A minibinder against a bacterial DUF4145 protein

A leucine on one of the target's strands offers a nonpolar foothold amid serine, threonine and arginine side chains. The target is a bacterial DUF4145 domain-containing protein, and its partner is a helical minibinder of 92 residues. Every structure and binding outcome here is computed, not measured.

Target sequence: MPDEKETISITEFLETCPPSQAFLISDLTQWLSLSTRSFQAVNTPPLQLHCTHEQCNGTRFFRCISGATALDSGESKDIFLNYRCANCLTTTKSFALKAIADEKNHSGALQKYGEYPPYGPPTSPKLMKLIGPDRELFLKGRRCENQGLGVGAFVYYRRVIENQKNRILSEIKKVLETLKAPDTAIEAINNAINETQFSKSMDIAEPTIPEALFINGHNPLKLVYRALSDGIHNHSDEHCLGQASSIRIVLGELADRLAQSLKDEAELTHALNRLLNPN

Starting binder: SPPATQRMQQLLMMAQYIANEAYEAGGVFSEEDKDDVREILTFLGRDYAGEDLDVDRALEKLTPRQVQQMHPDTASDEEFADMLLAWVRRNA

Structure prediction before any mutation:
Amino acid sequence: MPDEKETISITEFLETCPPSQAFLISDLTQWLSLSTRSFQAVNTPPLQLHCTHEQCNGTRFFRCISGATALDSGESKDIFLNYRCANCLTTTKSFALKAIADEKNHSGALQKYGEYPPYGPPTSPKLMKLIGPDRELFLKGRRCENQGLGVGAFVYYRRVIENQKNRILSEIKKVLETLKAPDTAIEAINNAINETQFSKSMDIAEPTIPEALFINGHNPLKLVYRALSDGIHNHSDEHCLGQASSIRIVLGELADRLAQSLKDEAELTHALNRLLNPN
Amino acid sequence: SPPATQRMQQLLMMAQYIANEAYEAGGVFSEEDKDDVREILTFLGRDYAGEDLDVDRALEKLTPRQVQQMHPDTASDEEFADMLLAWVRRNA
């Protein structure tokens, strides 16, 4: 046998597993008992999921709001579970599942037919703002990534970045201006914005990236450009998926750092203005 | 979580299940259903609310459809428990 499948908890399955694959579940059911009756039901533990609601925008507990679903030993059933954010009480997460209970214990198998919102990590609001008018193209890349279609994901993200090069560079320029970067750096970023060839533009822009935007000591523009230059030729779908996911994560972190850098400087400026002009 | 909180969640799941089955079977609780629902309501009164409620009188009036209406798809465990207890208090 090449690999032995791991058994995971129903919590891990619901929180993290992709659709279309069957997984072995250690705690699929529990026994519920009263004085006169007992039955086996699907476990519906609280889940930690990202809530996109304005009041939350972060990891929150979601609780199941579906009723009990009986599932006897050896039974196979299609089930539908609804979860709701316990913080805002508005955002929901739904799962359409195939459940197969084992004959002798509380384990079994689960497969997601689908879920809504769709499987995949949430997209940073700052990233969505950064890529602007190519939101739809980016979401096509996300759908590819969420389904394991690595070549598709990579190509869509590449097109978004190439199309929105000047939008990205303009945000970097704003940060350079707030940090009072030398005129030479401002001139370089302007030259990169004016350059029409993507590769030349990146070469010009890369040295201008301030350390405040570095991620774990690495230049994010350099990392993204290097990954994009690697391309799809002679690469597996799995390789392209890894590259696409990494590009998305790095861009998301860059977008967050851009927003934070501009916010921090605005707050400092406001504080200084109040102290210098107490009127 | 504390054992009492976990038990409450289990019992609320069972209350909804019993009500759904009884509704499909004819819209009335059987005597066995009533025994089970009594156990659930007694637990909620004593262990969740800290009250010694007269569940038997209220239970004579409670229907499966009413329990279903107290747990719409969007209700939390706490909301469901509160609605059941409020109904019991009104009908005890």

That leucine is the target's Leu34. The binder's first two helices gather around it, while a later stretch lies near the target's Ile65 and Arg84. All mutations are in the binder.

The first trial is p.Asp33Gln/p.His71Phe/p.Asp73Gly. Asp33, in helix 2, forms a salt bridge with the target's Arg37, while His71 and Asp73, in helix 4, only graze its Ile65. Predicted affinity is much higher, and this becomes the working design. Phe71 packs against the target's Arg63 and Ile65, whereas Gln33 and Gly73 make little contact. The binder's Glu21 takes over the bridge to Arg37, and its Thr74 and Ala75 gain contacts with the target's Arg63 and Ala86, respectively. Better nonpolar packing may contribute, but no mutation can be credited alone.

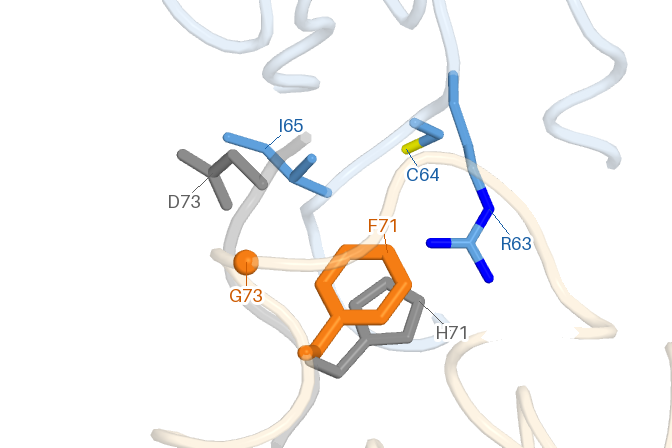
p.His71Phe/p.Asp73Gly near the target's Arg63 and Ile65, with the old binder overlaid on the new pose, old side chains gray, new ones orange and target residues blue. Throughout, dashed lines are the polar contacts of just the one model drawn; the text counts only contacts that most of the models share.

Next, p.Pro72Phe replaces a helix 4 proline whose backbone hydrogen-bonds to the target's Arg84. The modelled interaction gets stronger, and the mutation is kept. Phe72 preserves that bond and adds packing on the target's Ile65, probably covering nonpolar surface that proline cannot reach.

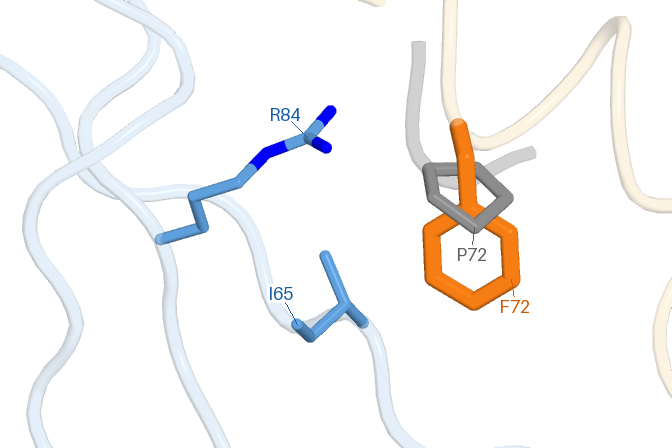
p.Pro72Phe beside the target's Ile65 and Arg84.

In helix 2, p.Glu39Leu changes a glutamate that rests on the target's Leu34 and Ser35 and hydrogen-bonds to the serine's side chain and backbone. The result is a predicted loss. Leu39 merely brushes Ser35, and its hydrocarbon side chain cannot accept hydrogen bonds, which likely explains the cost.

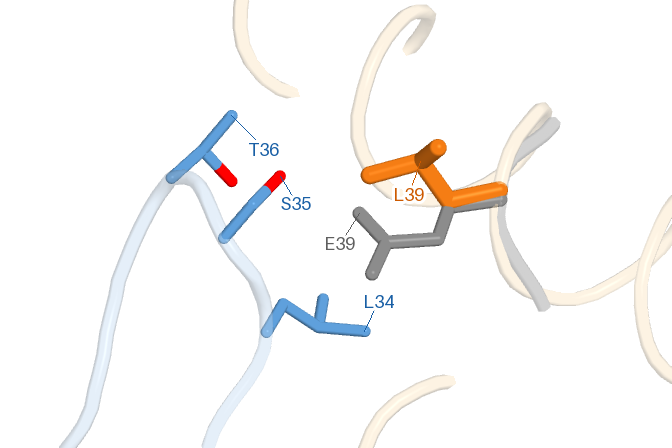
p.Glu39Leu with the target's Leu34, Ser35 and Thr36.

The trial p.Glu39Asn/p.Phe71Tyr/p.Asp77Glu alters the same glutamate, the ring lying on the target's Arg63 and Ile65, and a helix 5 aspartate salt-bridged to Arg63. Predicted affinity is far lower. The variant cannot be placed on the target with confidence, so its contacts offer no explanation.

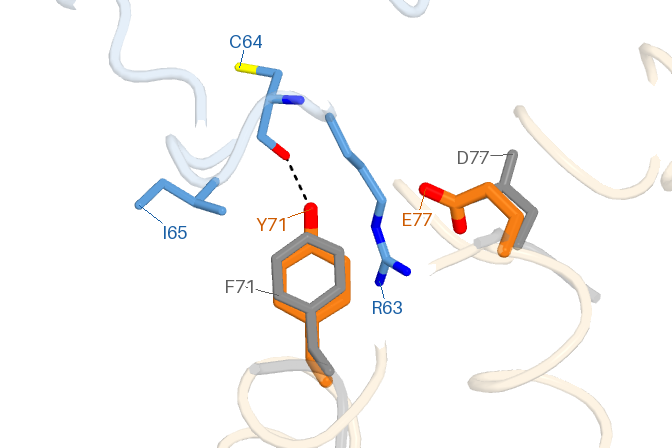
p.Phe71Tyr/p.Asp77Glu near the target's Arg63, Cys64 and Ile65.

With p.Glu39Tyr, an aromatic residue replaces the partner of the target's Ser35. The modelled interaction weakens. Tyr39 packs on the target's Leu34 but makes no hydrogen bond to Ser35. Together with the leucine variant, this suggests that glutamate's polar bonds matter more here than bulk.

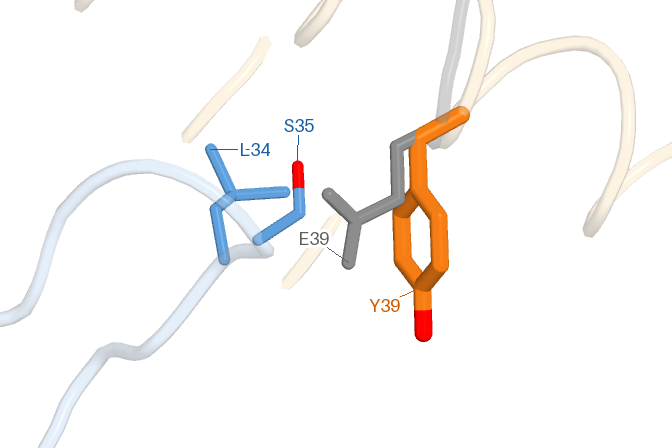
p.Glu39Tyr beside the target's Leu34 and Ser35.

The mutation p.Ser76Ala removes the hydroxyl from a loop residue whose backbone hydrogen-bonds to the target's Arg63. Predicted affinity falls. Ala76 has no steady contact, and the binder shifts, with helix 1 exchanging several contacts, among them Gln10's bond to the target's Gln30. Alanine has the same backbone, so the effect is presumably indirect: the hydroxyl may help shape the loop.

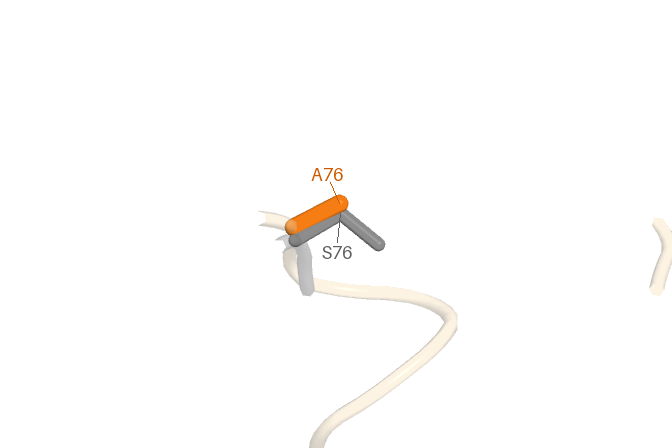
p.Ser76Ala, with the old binder overlaid on the new pose and no target residue near enough to draw.

Then p.Phe71Trp enlarges the ring packed against the target's Arg63 and Ile65. This brings a predicted loss. Trp71 stays on Arg63 and bonds to it through its backbone, but leaves Ile65. The larger ring seems to fit the shared surface less well.

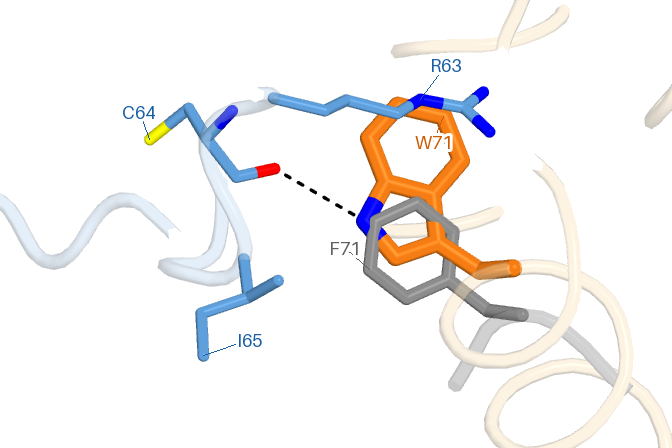
p.Phe71Trp with the target's Arg63, Cys64 and Ile65.

Helix 1 receives p.Gln10Glu/p.Met13Phe/p.Ile18Leu. Gln10 hydrogen-bonds to the target's Gln30 and packs on its Leu32, Met13 lies on its Leu32 and Ala68, and Ile18 skims its Leu34 and Arg37. The modelled interaction gets much weaker. Glu10 loses the hydrogen bond, Phe13 additionally reaches the target's Ala41, and Leu18 remains peripheral. The binder's Met14 also leaves Arg37. Losing the amide or crowding the helix with a ring could be responsible, but these effects are not separated.

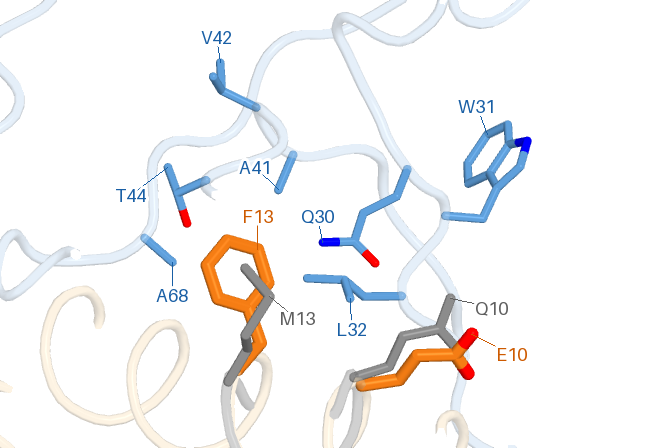
p.Gln10Glu/p.Met13Phe near the target's Gln30, Leu32, Ala41 and Ala68.

In p.Gln16Asn/p.Tyr17Glu/p.Phe71His, the original glutamine bonds to the backbone of the target's Ile65, the tyrosine packs on its Phe39 and Ala68, and the phenylalanine covers its Arg63 and Ile65. Predicted affinity is lower. Asn16 loses its bond, perhaps through shorter reach, while Glu17 leaves Phe39 and bonds to the Ala68 backbone. His71 trades packing on Arg63 for a backbone bond, and the binder's Phe72 moves from Ile65 to the target's Arg84. Any of the three mutations could account for the decline.

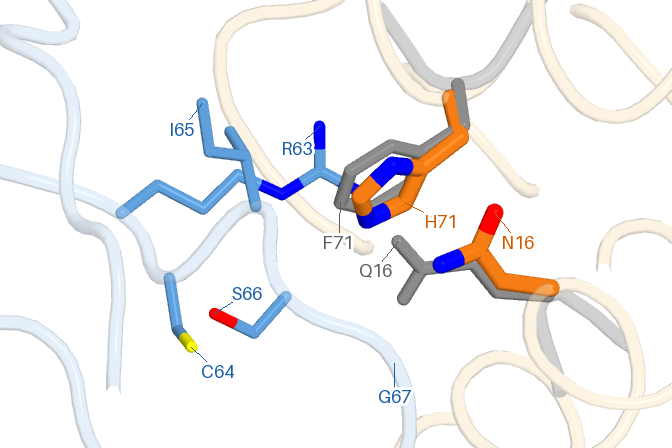
p.Gln16Asn/p.Phe71His along the target's Arg63 to Gly67.

The trial p.Phe71Leu/p.Ser76Val/p.Phe80Tyr surrounds the target's Arg63, which Phe71 packs against, the Ser76 backbone bonds to, and Phe80 of helix 5 scarcely meets. A large predicted loss follows. Leu71 misses the target's Ile65, Val76 and Tyr80 only brush Arg63, and the binder's Thr74 loses its bonds to that arginine. This fits a need for both the ring and the serine, without proving either.

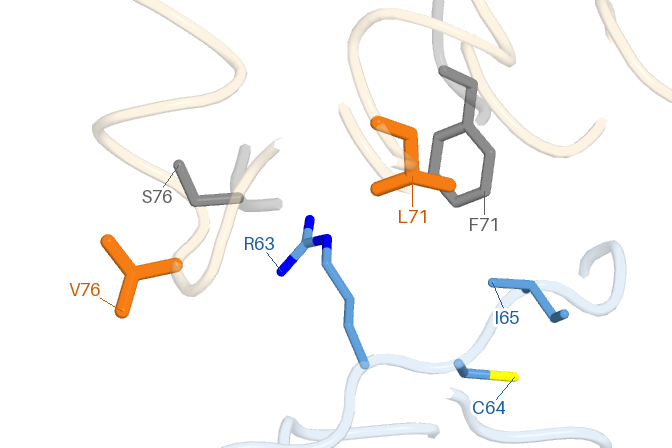
p.Phe71Leu/p.Ser76Val near the target's Arg63, Cys64 and Ile65.

Next, p.Glu21Tyr/p.Phe71Asp/p.Phe72Trp replaces the helix 1 glutamate bridged to the target's Arg37 and both rings on its Ile65. The modelled interaction is far weaker. No reliable pose emerges, so the cause is uncertain, although removing a charge pair and putting a carboxylate by nonpolar surface are both plausible costs.

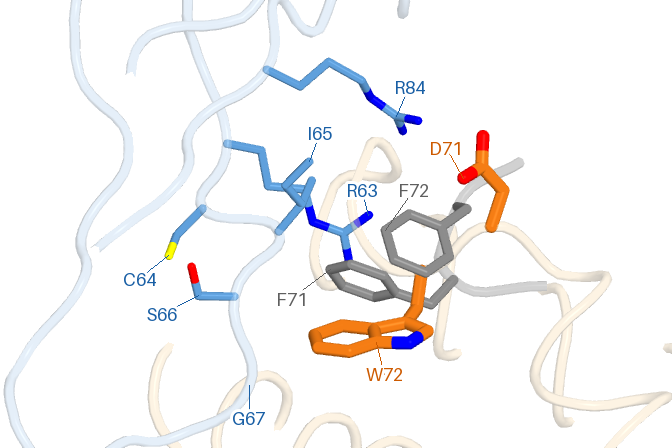
p.Phe71Asp/p.Phe72Trp near the target's Arg63, Ile65 and Arg84, with the variant overlaid on the earlier pose.

The mutation p.Met14Gln concerns a helix 1 methionine spread across the target's Leu32, Ser33, Leu34, Arg37 and Phe39. Predicted affinity drops sharply. Gln14 bonds to the backbone of Leu32 and Ser33 and still touches both leucines, but loses Arg37 and Phe39. An amide probably pays too much for shedding water in this largely nonpolar patch.

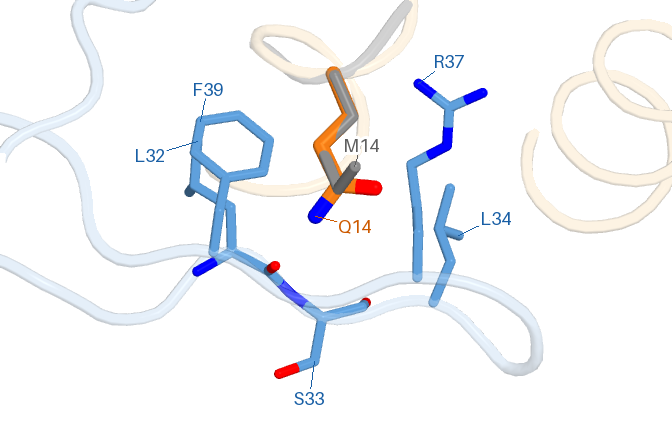
p.Met14Gln among the target's Leu32, Ser33, Leu34, Arg37 and Phe39.

One helical turn along, p.Tyr17Thr shrinks the residue lying on the target's Phe39 and Ala68. The result is a predicted gain, and the mutation joins the working design. Thr17 gives up Phe39 but packs on Ala68 and bonds to its backbone, while the binder's Gln16 gains a bond to the backbone of the target's Gly67. A compact polar residue may let the helix settle against this loop. Glu17 also bonded to Ala68, but its accompanying mutations prevent a fair comparison.

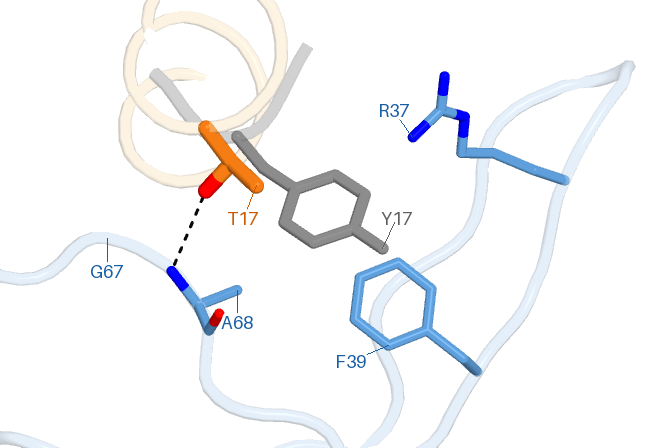
p.Tyr17Thr near the target's Phe39, Gly67 and Ala68.

In p.Met13Leu/p.Asp36Tyr/p.Phe80Glu, the methionine packs on the target's Ala68 and the phenylalanine grazes its Arg63. Asp36, in helix 2, touches the target's Leu34, hydrogen-bonds to its Thr36 and salt-bridges to its Arg37. Predicted affinity decreases. Leu13 extends its packing and Glu80 bridges to Arg63, but Tyr36 only packs on Leu34 and Arg37. The binder's Gln16, Thr74 and Ser76 also lose hydrogen bonds. The lost polar contacts may outweigh the additions, though no mutation is isolated.

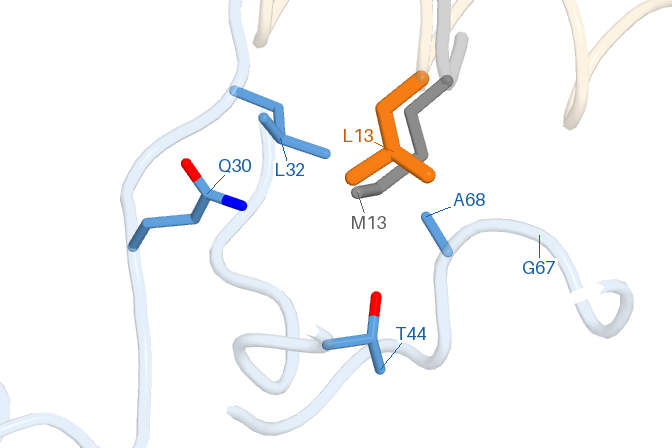
p.Met13Leu near the target's Leu32, Gly67 and Ala68.

The best design carries p.Tyr17Thr/p.Asp33Gln/p.His71Phe/p.Pro72Phe/p.Asp73Gly. Its interface is modelled with confidence, and its predicted affinity is much higher than at the start.

Final binder: SPPATQRMQQLLMMAQTIANEAYEAGGVFSEEQKDDVREILTFLGRDYAGEDLDVDRALEKLTPRQVQQMFFGTASDEEFADMLLAWVRRNA

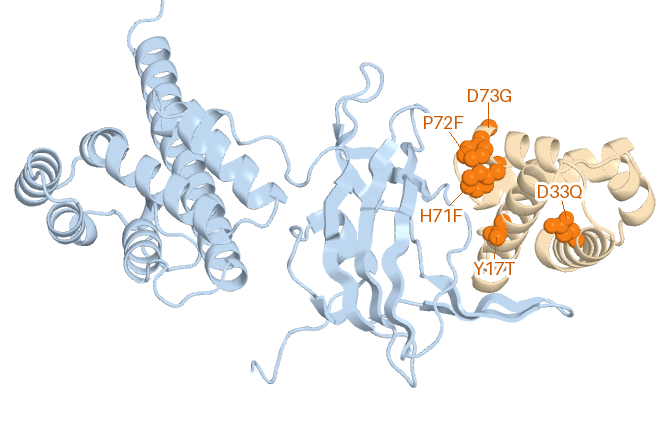
The final complex, with the target pale blue, the binder pale orange and side chains that differ from the start as orange spheres.

The predictions favor two nonpolar anchors: the binder's Met14 across the target's Leu32 and Leu34, and its Phe71 and Phe72 on the target's Ile65. Around them, they favor glutamate at binder position 39 for the target's Ser35, a small polar threonine at 17 for its Ala68 backbone, and serine at 76 in the loop beside its Arg63. On weaker evidence, from combined mutations, the binder should retain Gln10 and Gln16 as hydrogen-bonding partners, Glu21 and Asp36 opposite the target's Arg37, and Asp77 opposite its Arg63. The predictions disfavor an amide at binder position 14, a larger ring at 71, leucine or tyrosine at 39, and removal of the hydroxyl at 76.